Target, a cysteine-rich CPCC domain-containing protein from Bacillota: MGYRCLCCGYLTLPVPDREAIGYICPVCFWENDVFLKKYTHKSACNRSLTLQEGEKNFIKFGACQERLVQYVREPKEEEIPPYYS

Starting design, an 80-residue minibinder: SRDFEIFRIYYKIEETGRVDTEEAVRFLENLETDNPEVNALKEKFLSLKDLQSKEAIETLKEILKLLMIERKEEKIKALQ

Computed backbone of the complex, before any changes:
């Protein structure tokens, strides 16, 4: 069972987000940044995007950054939260 | 981990406006990279007279940002 990615919401993290230092979500390609305290704070490792912006980009393009869309994959069945489907 | 140390040093500077100079020098002296841009900036930082100057802070932040980018590109390449 995976843990929730803060950007796309799928259960892709191998550990809780506060422990997933530098892990890249395979579904949205957000790099987990354990020092972000707020949804609106800029993430240096994600080209200064906020989680809010990354989420909007994922909805619009299918990845947290448009340039990364070629690298993502669809979530696996076990990565989809029960209440999401 | 290296990601944790890179992120921590960067965000500490962002929060405080200051450099922990002993920590920064130790980090840079133990840094292993072939990236010539990073190595040039490392030499620049270590040669500065005042490691709390505006120039020193901006140089260190640029090093850390380049390392974040480099490590993400390496992770992406490894996933291909």
């Amino acid at each position: 069972m995976g843990y929730r990615c803060l950007c796309c919401g799928y259960l892709t993290l191998p550990v809780p987000d506060r422990e997933a230092i530098g892990y890249i979500c395979p579904v949205c390609f957000w790099e987990n940044d354990v020092f972000l305290k707020k949804y609106t704070h800029k993430s240096a490792c994600n080209r200064s995007l906020t989680l809010q912006e990354g989420e909007k980009n994922f909805i619009k393009f299918g990845a947290c950054q448009e340039r990364l869309v070629q690298y993502v994959r669809e979530p696996k069945e076990e990565e989809i939260p029960p209440y999401y489907s | 981990s290296r990601d944790f140390e890179i992120f921590r040093i960067y965000y500490k500077i962002e929060e405080t406006g200051r450099v922990d100079t002993e920590e920064a020098v130790r980090f840079l002296e133990n840094l292993e990279t072939d990236n010539p841009e990073v190595n040039a900036l490392k030499e620049k930082f270590l040669s500065l007279k005042d490691l709390q100057s505006k120039e020193a802070i901006e140089t260190l932040k640029e090093i850390l940002k380049l390392l974040m980018i480099e490590r993400k590109e390496e992770k992406i390449k490894a996933l291909q």

The binder's first helix lies against target I21, G22 and a loop region that includes D33, F35, A44 and C45. Its fourth helix crosses target strand residues I24, F29 and E31 and reaches helical Y71. All structures and binding effects here are computed, not measured.

## Variant 1

Q: How does Q80Y affect recognition of the target?

A: Predicted recognition suffers. Q80, the binder's final residue, rests against target Y71. With the bulkier tyrosine, no reliable complex emerges, so contacts cannot explain the loss.

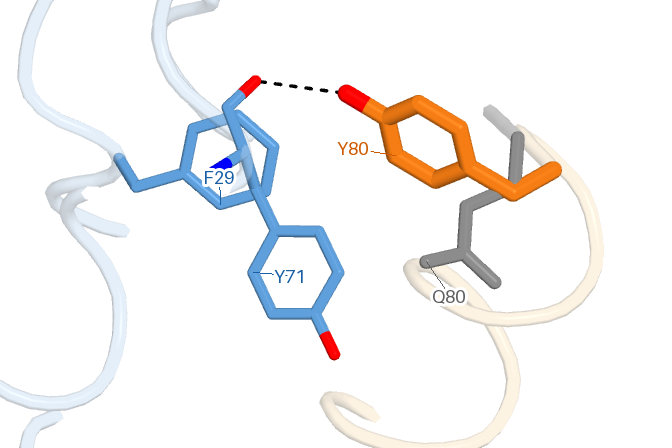
Q80Y near target F29 and Y71, with the old side chain gray, the new one orange and target residues blue. Only one of the repeated predictions is pictured each time, with dashes for its possible hydrogen bonds; the text goes by what most predictions agree on, which may be fewer bonds.

## Variant 2

Q: What does S1L+Y11K do to complex formation?

A: It is predicted to be disfavoured. Terminal S1 only grazes target I21, but Y11, in helix 1, contacts target D33 and F35 and hydrogen-bonds to D33 and the A44 backbone. Losing that ring seems the likelier cause, though the mutations come together and the placement is uncertain.

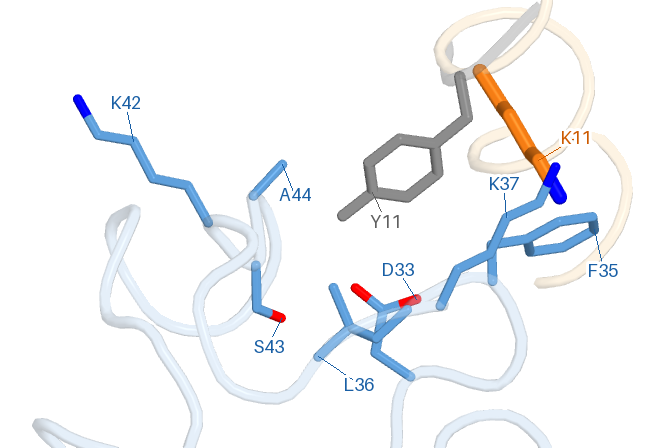
Y11K laid onto the earlier pose, near target D33, F35 and A44.

## Variant 3

Q: My colleague wonders how D3N compares with the current lead. Your opinion?

A: Predicted binding is weaker. D3, in helix 1, sits near the like-charged target E31. Neutralising it should ease repulsion, yet the variant has no dependable pose, and the contacts offer no explanation.

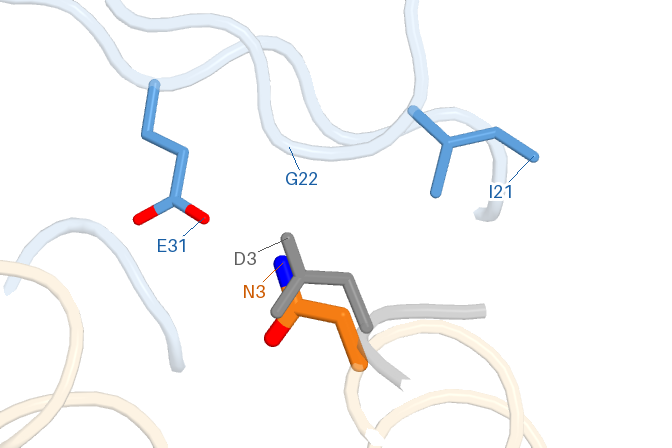
D3N near target I21, G22 and E31.

## Variant 4

Q: Would D3E+I76V make binding worse or better?

A: Worse, by prediction, with no settled pose. Glutamate keeps the negative charge at position 3, while valine shortens the helix 4 side chain lying against target F29 and Y71. Either could be responsible.

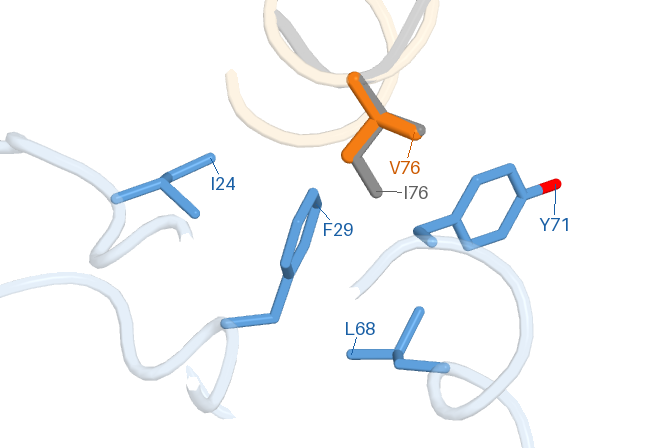
I76V near target F29 and Y71.

## Variant 5

Q: Does F7N+K75R help or harm?

A: It harms predicted binding, and the placement is unreliable. F7, in helix 1, covers target G22, F35 and C45, a patch probably ill-suited to polar asparagine. K75, in helix 4, touches target I24, hydrogen-bonds to the G22 backbone and forms a salt bridge with E31. Arginine keeps the charge but changes the geometry. The effects cannot be separated.

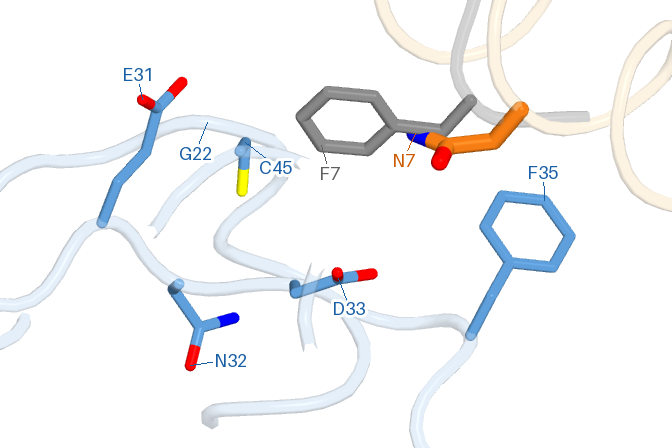
F7N laid onto the earlier pose, near target G22, F35 and C45.

## Variant 6

Q: What is the effect of L79M on recognition?

A: Predicted recognition improves greatly. L79, late in helix 4, touches only target F29, while methionine also reaches I24 and P26. Its longer, flexible chain apparently fits this nonpolar patch better. This variant becomes the current lead.

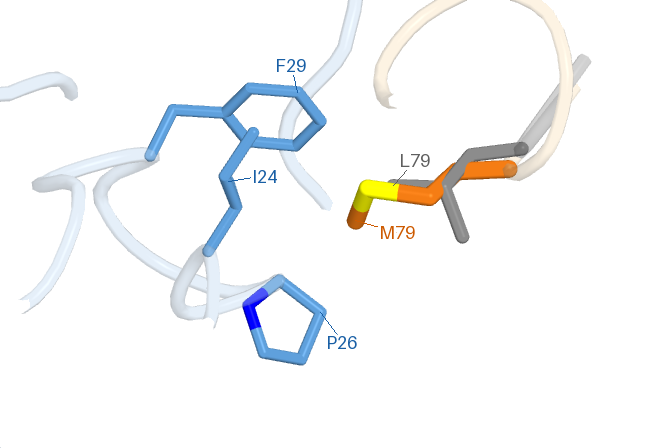
L79M near target I24, P26 and F29.

## Variant 7

Q: How does complex formation respond to K72R?

A: It is predicted to be strongly disfavoured. K72, in helix 4, lies against target I24 and E31 and hydrogen-bonds to N46 and the F29 backbone. Arginine yields no trustworthy pose, suggesting that positive charge alone is not enough here.

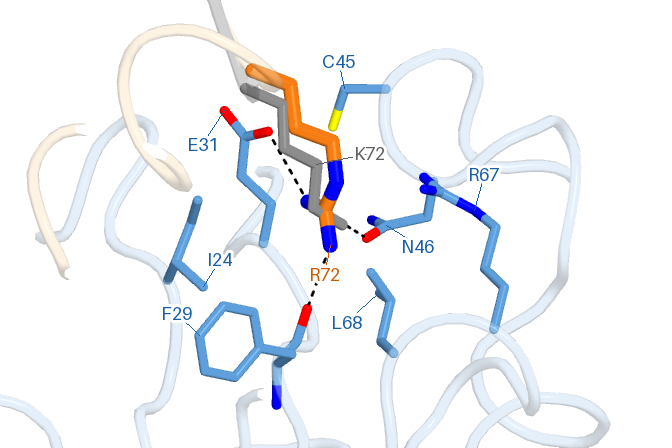
K72R near target I24, F29, E31 and N46.

## Variant 8

Q: A colleague asks whether R8K+M79R binds more or less strongly than the current lead. Which is it?

A: Much less strongly, by prediction, with no convincing placement. R8, in helix 1, leans on target F35. M79R brings a charge to the nonpolar patch of target I24, P26 and F29, a plausible cause, though R8K may contribute.

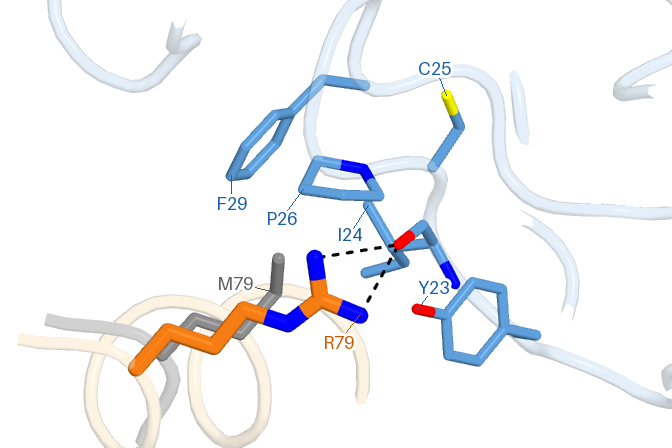
M79R near target I24, P26 and F29.

## Variant 9

Q: Would F7M+K65L leave the binder worse or better?

A: Better, as modelled. M7 keeps target F35 and C45 but loses G22. In helix 4, K65 has no lasting contact, and leucine just brushes target A44. Binder F4 gains target V34, and binder Y11 now packs against A44. Helix 1 may sit more snugly, but neither mutation can be credited alone. Both enter the current lead.

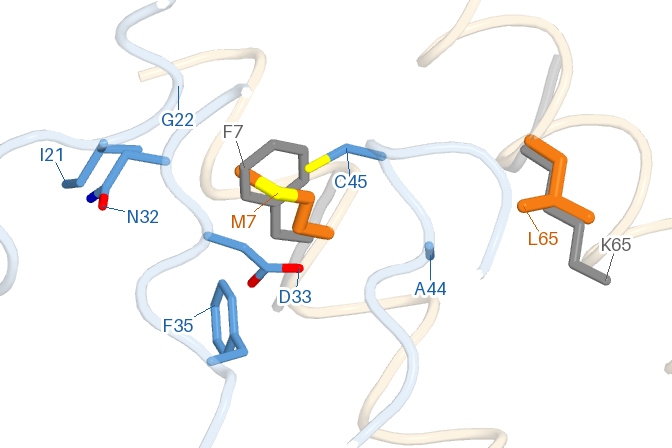
F7M+K65L near target F35, A44 and C45.

## Variant 10

Q: Plainly, does Y11D+Q80F help or harm?

A: It greatly harms predicted binding. D11 keeps target F35 and picks up L36, but gives up Y11's hydrogen bonds and puts a negative charge beside target D33, probably a repulsive pairing. F80 adds target F29 to its Y71 contact, while binder M79 loses I24 and P26. The blame may be shared.

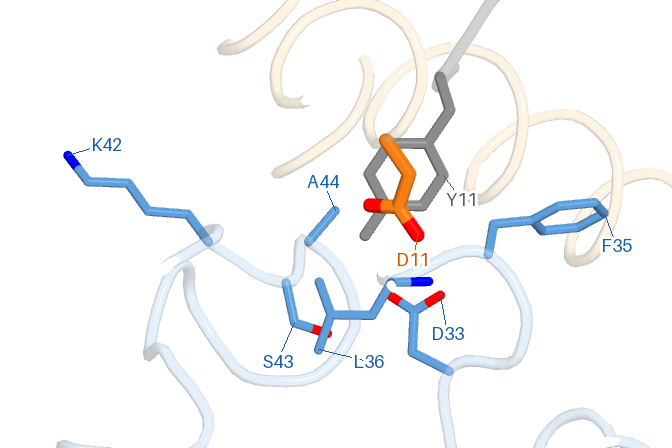
Y11D near target D33, F35 and L36.

## Variant 11

Q: Could you explain how K72I affects recognition?

A: Predicted recognition suffers badly. Isoleucine touches target I24, F29 and L68, but loses lysine's hydrogen bonds and its packing against E31. Binder R71 gains a salt bridge to target E31, while binder M7 loses C45 and binder K75 loses its G22 hydrogen bond. The short, branched side chain seems to unsettle its neighbours.

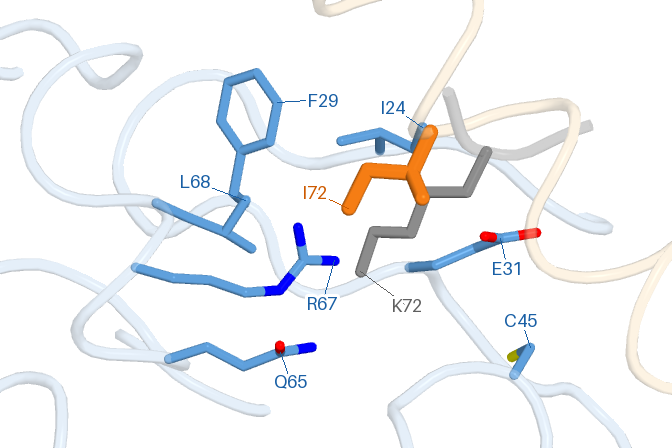
K72I near target I24, F29, E31 and L68.

## Variant 12

Q: What do you predict for complex formation with Y10M?

A: It is predicted to be strongly disfavoured. Y10, in helix 1, rests on target A44, which methionine hardly reaches. Binder Y11 also stops packing against A44, and binder K72 trades packing on target E31 for a salt bridge. The broad ring may help seat this stretch of helix.

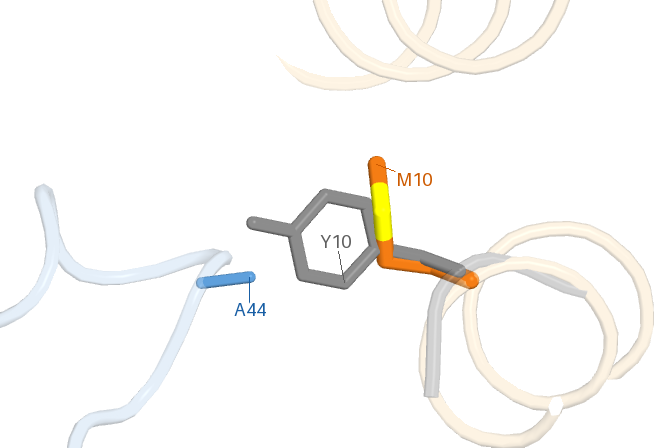
Y10M near target A44.

## Variant 13

Q: My colleague and I disagree about how I13V compares with the current lead. What do you think?

A: Predicted binding is comparable. Neither residue at this helix 1 position holds a contact with the target, so trimming one carbon presumably matters little. The current lead keeps I13.

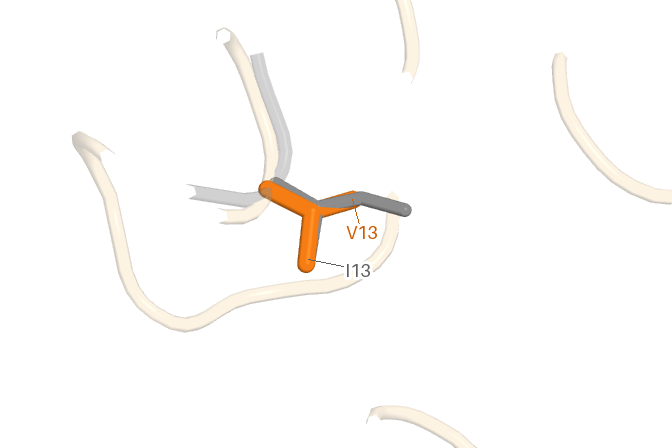
I13V, with no target residue close enough to draw.

## Variant 14

Q: Hypothetically, would F4Y make binding worse or better?

A: Neither, by prediction. Both rings, early in helix 1, lie against target I21, V34 and F35, and the hydroxyl adds no hydrogen bond to the target. F4 stays.

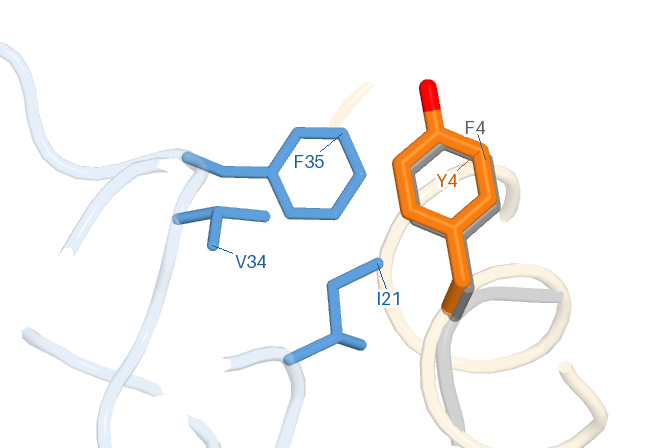
F4Y near target I21, V34 and F35.

## Variant 15

Q: Is I76L a help or a harm?

A: It greatly harms predicted binding. Leucine keeps target F29 but loses Y71. Binder Q80 also loses Y71, and binder K72 loses its hydrogen bond to target N46. The two isomers are the same size, so branching appears to matter here.

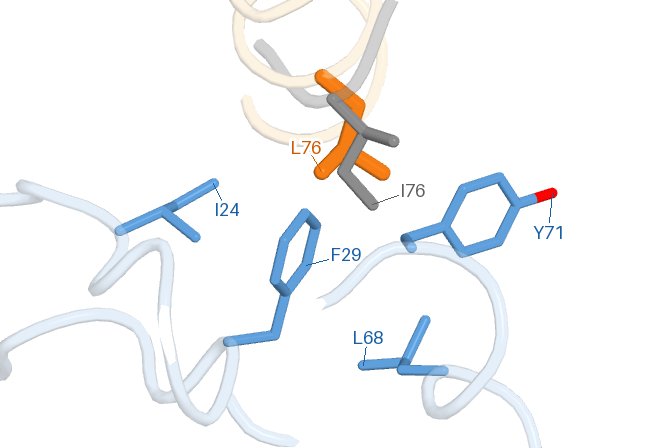
I76L near target F29 and Y71.

## Variant 16

Q: How does L65I+Q80Y change recognition?

A: Predicted recognition suffers. I65, like leucine, only skims target A44. Y80 keeps target Y71, bonds to its backbone and adds F29. These gains do not explain the decline, although Q80Y also fares worse alone in the starting design.

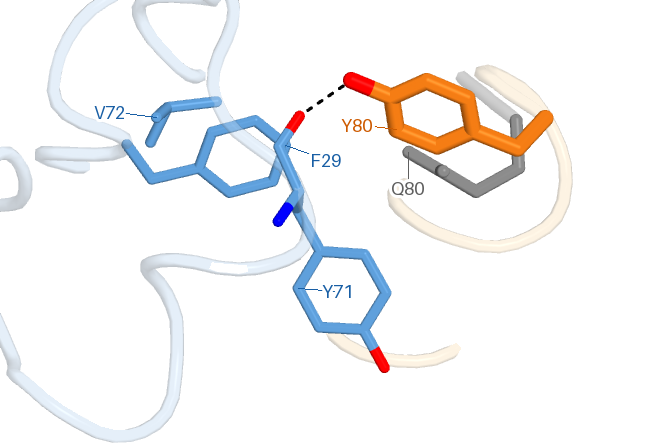
Q80Y near target F29, Y71 and V72.

## Variant 17

Q: Predict the effect of Y11L+M79Q on complex formation.

A: It is predicted to be strongly disfavoured, and the binder shifts. L11 loses all of tyrosine's contacts and merely grazes target S48. Q79 leaves the nonpolar patch to touch target Y23 and bond to the I24 backbone. Binder F4 loses target I21 and V34. New contacts with target R47 and R67 apparently cannot offset changing both positions.

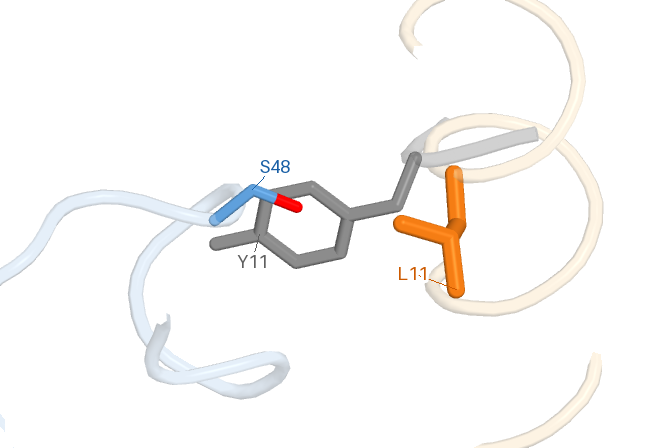
Y11L near target S48, with the old binder laid onto the new pose.

## Variant 18

Q: A colleague wants to know whether K72F binds more or less strongly than the current lead. Your view?

A: More strongly, by prediction. Phenylalanine gives up lysine's hydrogen bonds but keeps target I24 and E31 and adds L68, while binder D3 gains target G22. Unlike isoleucine, the ring spans both E31 and L68. Given arginine's result too, shape seems to matter more than charge or hydrophobicity alone. This variant becomes the current lead.

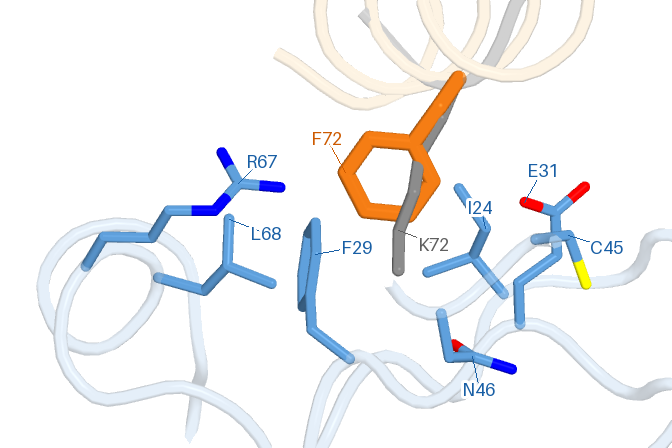
K72F near target I24, E31 and L68.

## What the target wants

The best design, F7M+K65L+K72F+L79M, has a confidently modelled interface and far better predicted binding than the start.

Final sequence: SRDFEIMRIYYKIEETGRVDTEEAVRFLENLETDNPEVNALKEKFLSLKDLQSKEAIETLKEILLLLMIERFEEKIKAMQ

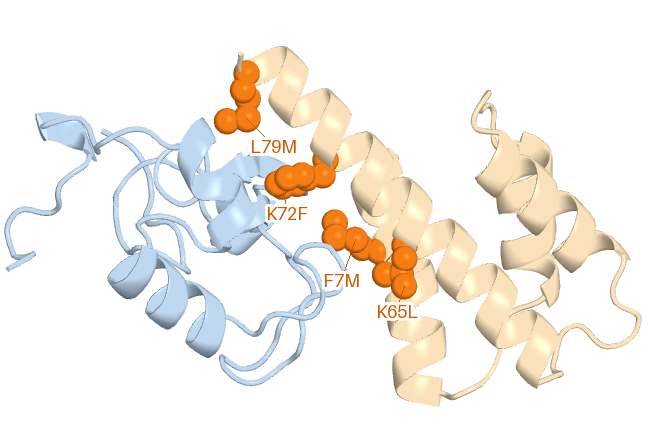
The final complex, with the target pale blue, the binder pale orange and mutated side chains as orange spheres.

On binder helix 1, the predictions favour phenylalanine or tyrosine at 4 against target I21, V34 and F35, and tyrosine at 10 against A44. They also favour Y11, bridging target D33 and A44, and M7 against F35 and C45, though Y11 is only ever changed alongside another residue and M7 arrives with L65.

On helix 4, they favour well-fitted nonpolar side chains: phenylalanine at 72 across target I24, E31 and L68, isoleucine at 76 against F29 and Y71, and methionine at 79 over I24, P26 and F29. Binder K75 supplies the salt bridge to target E31.

The predictions argue against asparagine at 3, methionine at 10, arginine or isoleucine at 72, leucine at 76 and tyrosine at 80. With less certainty, they discourage replacing Y11 or putting polar or charged residues at 7 or 79. Neither extra contacts nor chemical similarity guarantees a better design.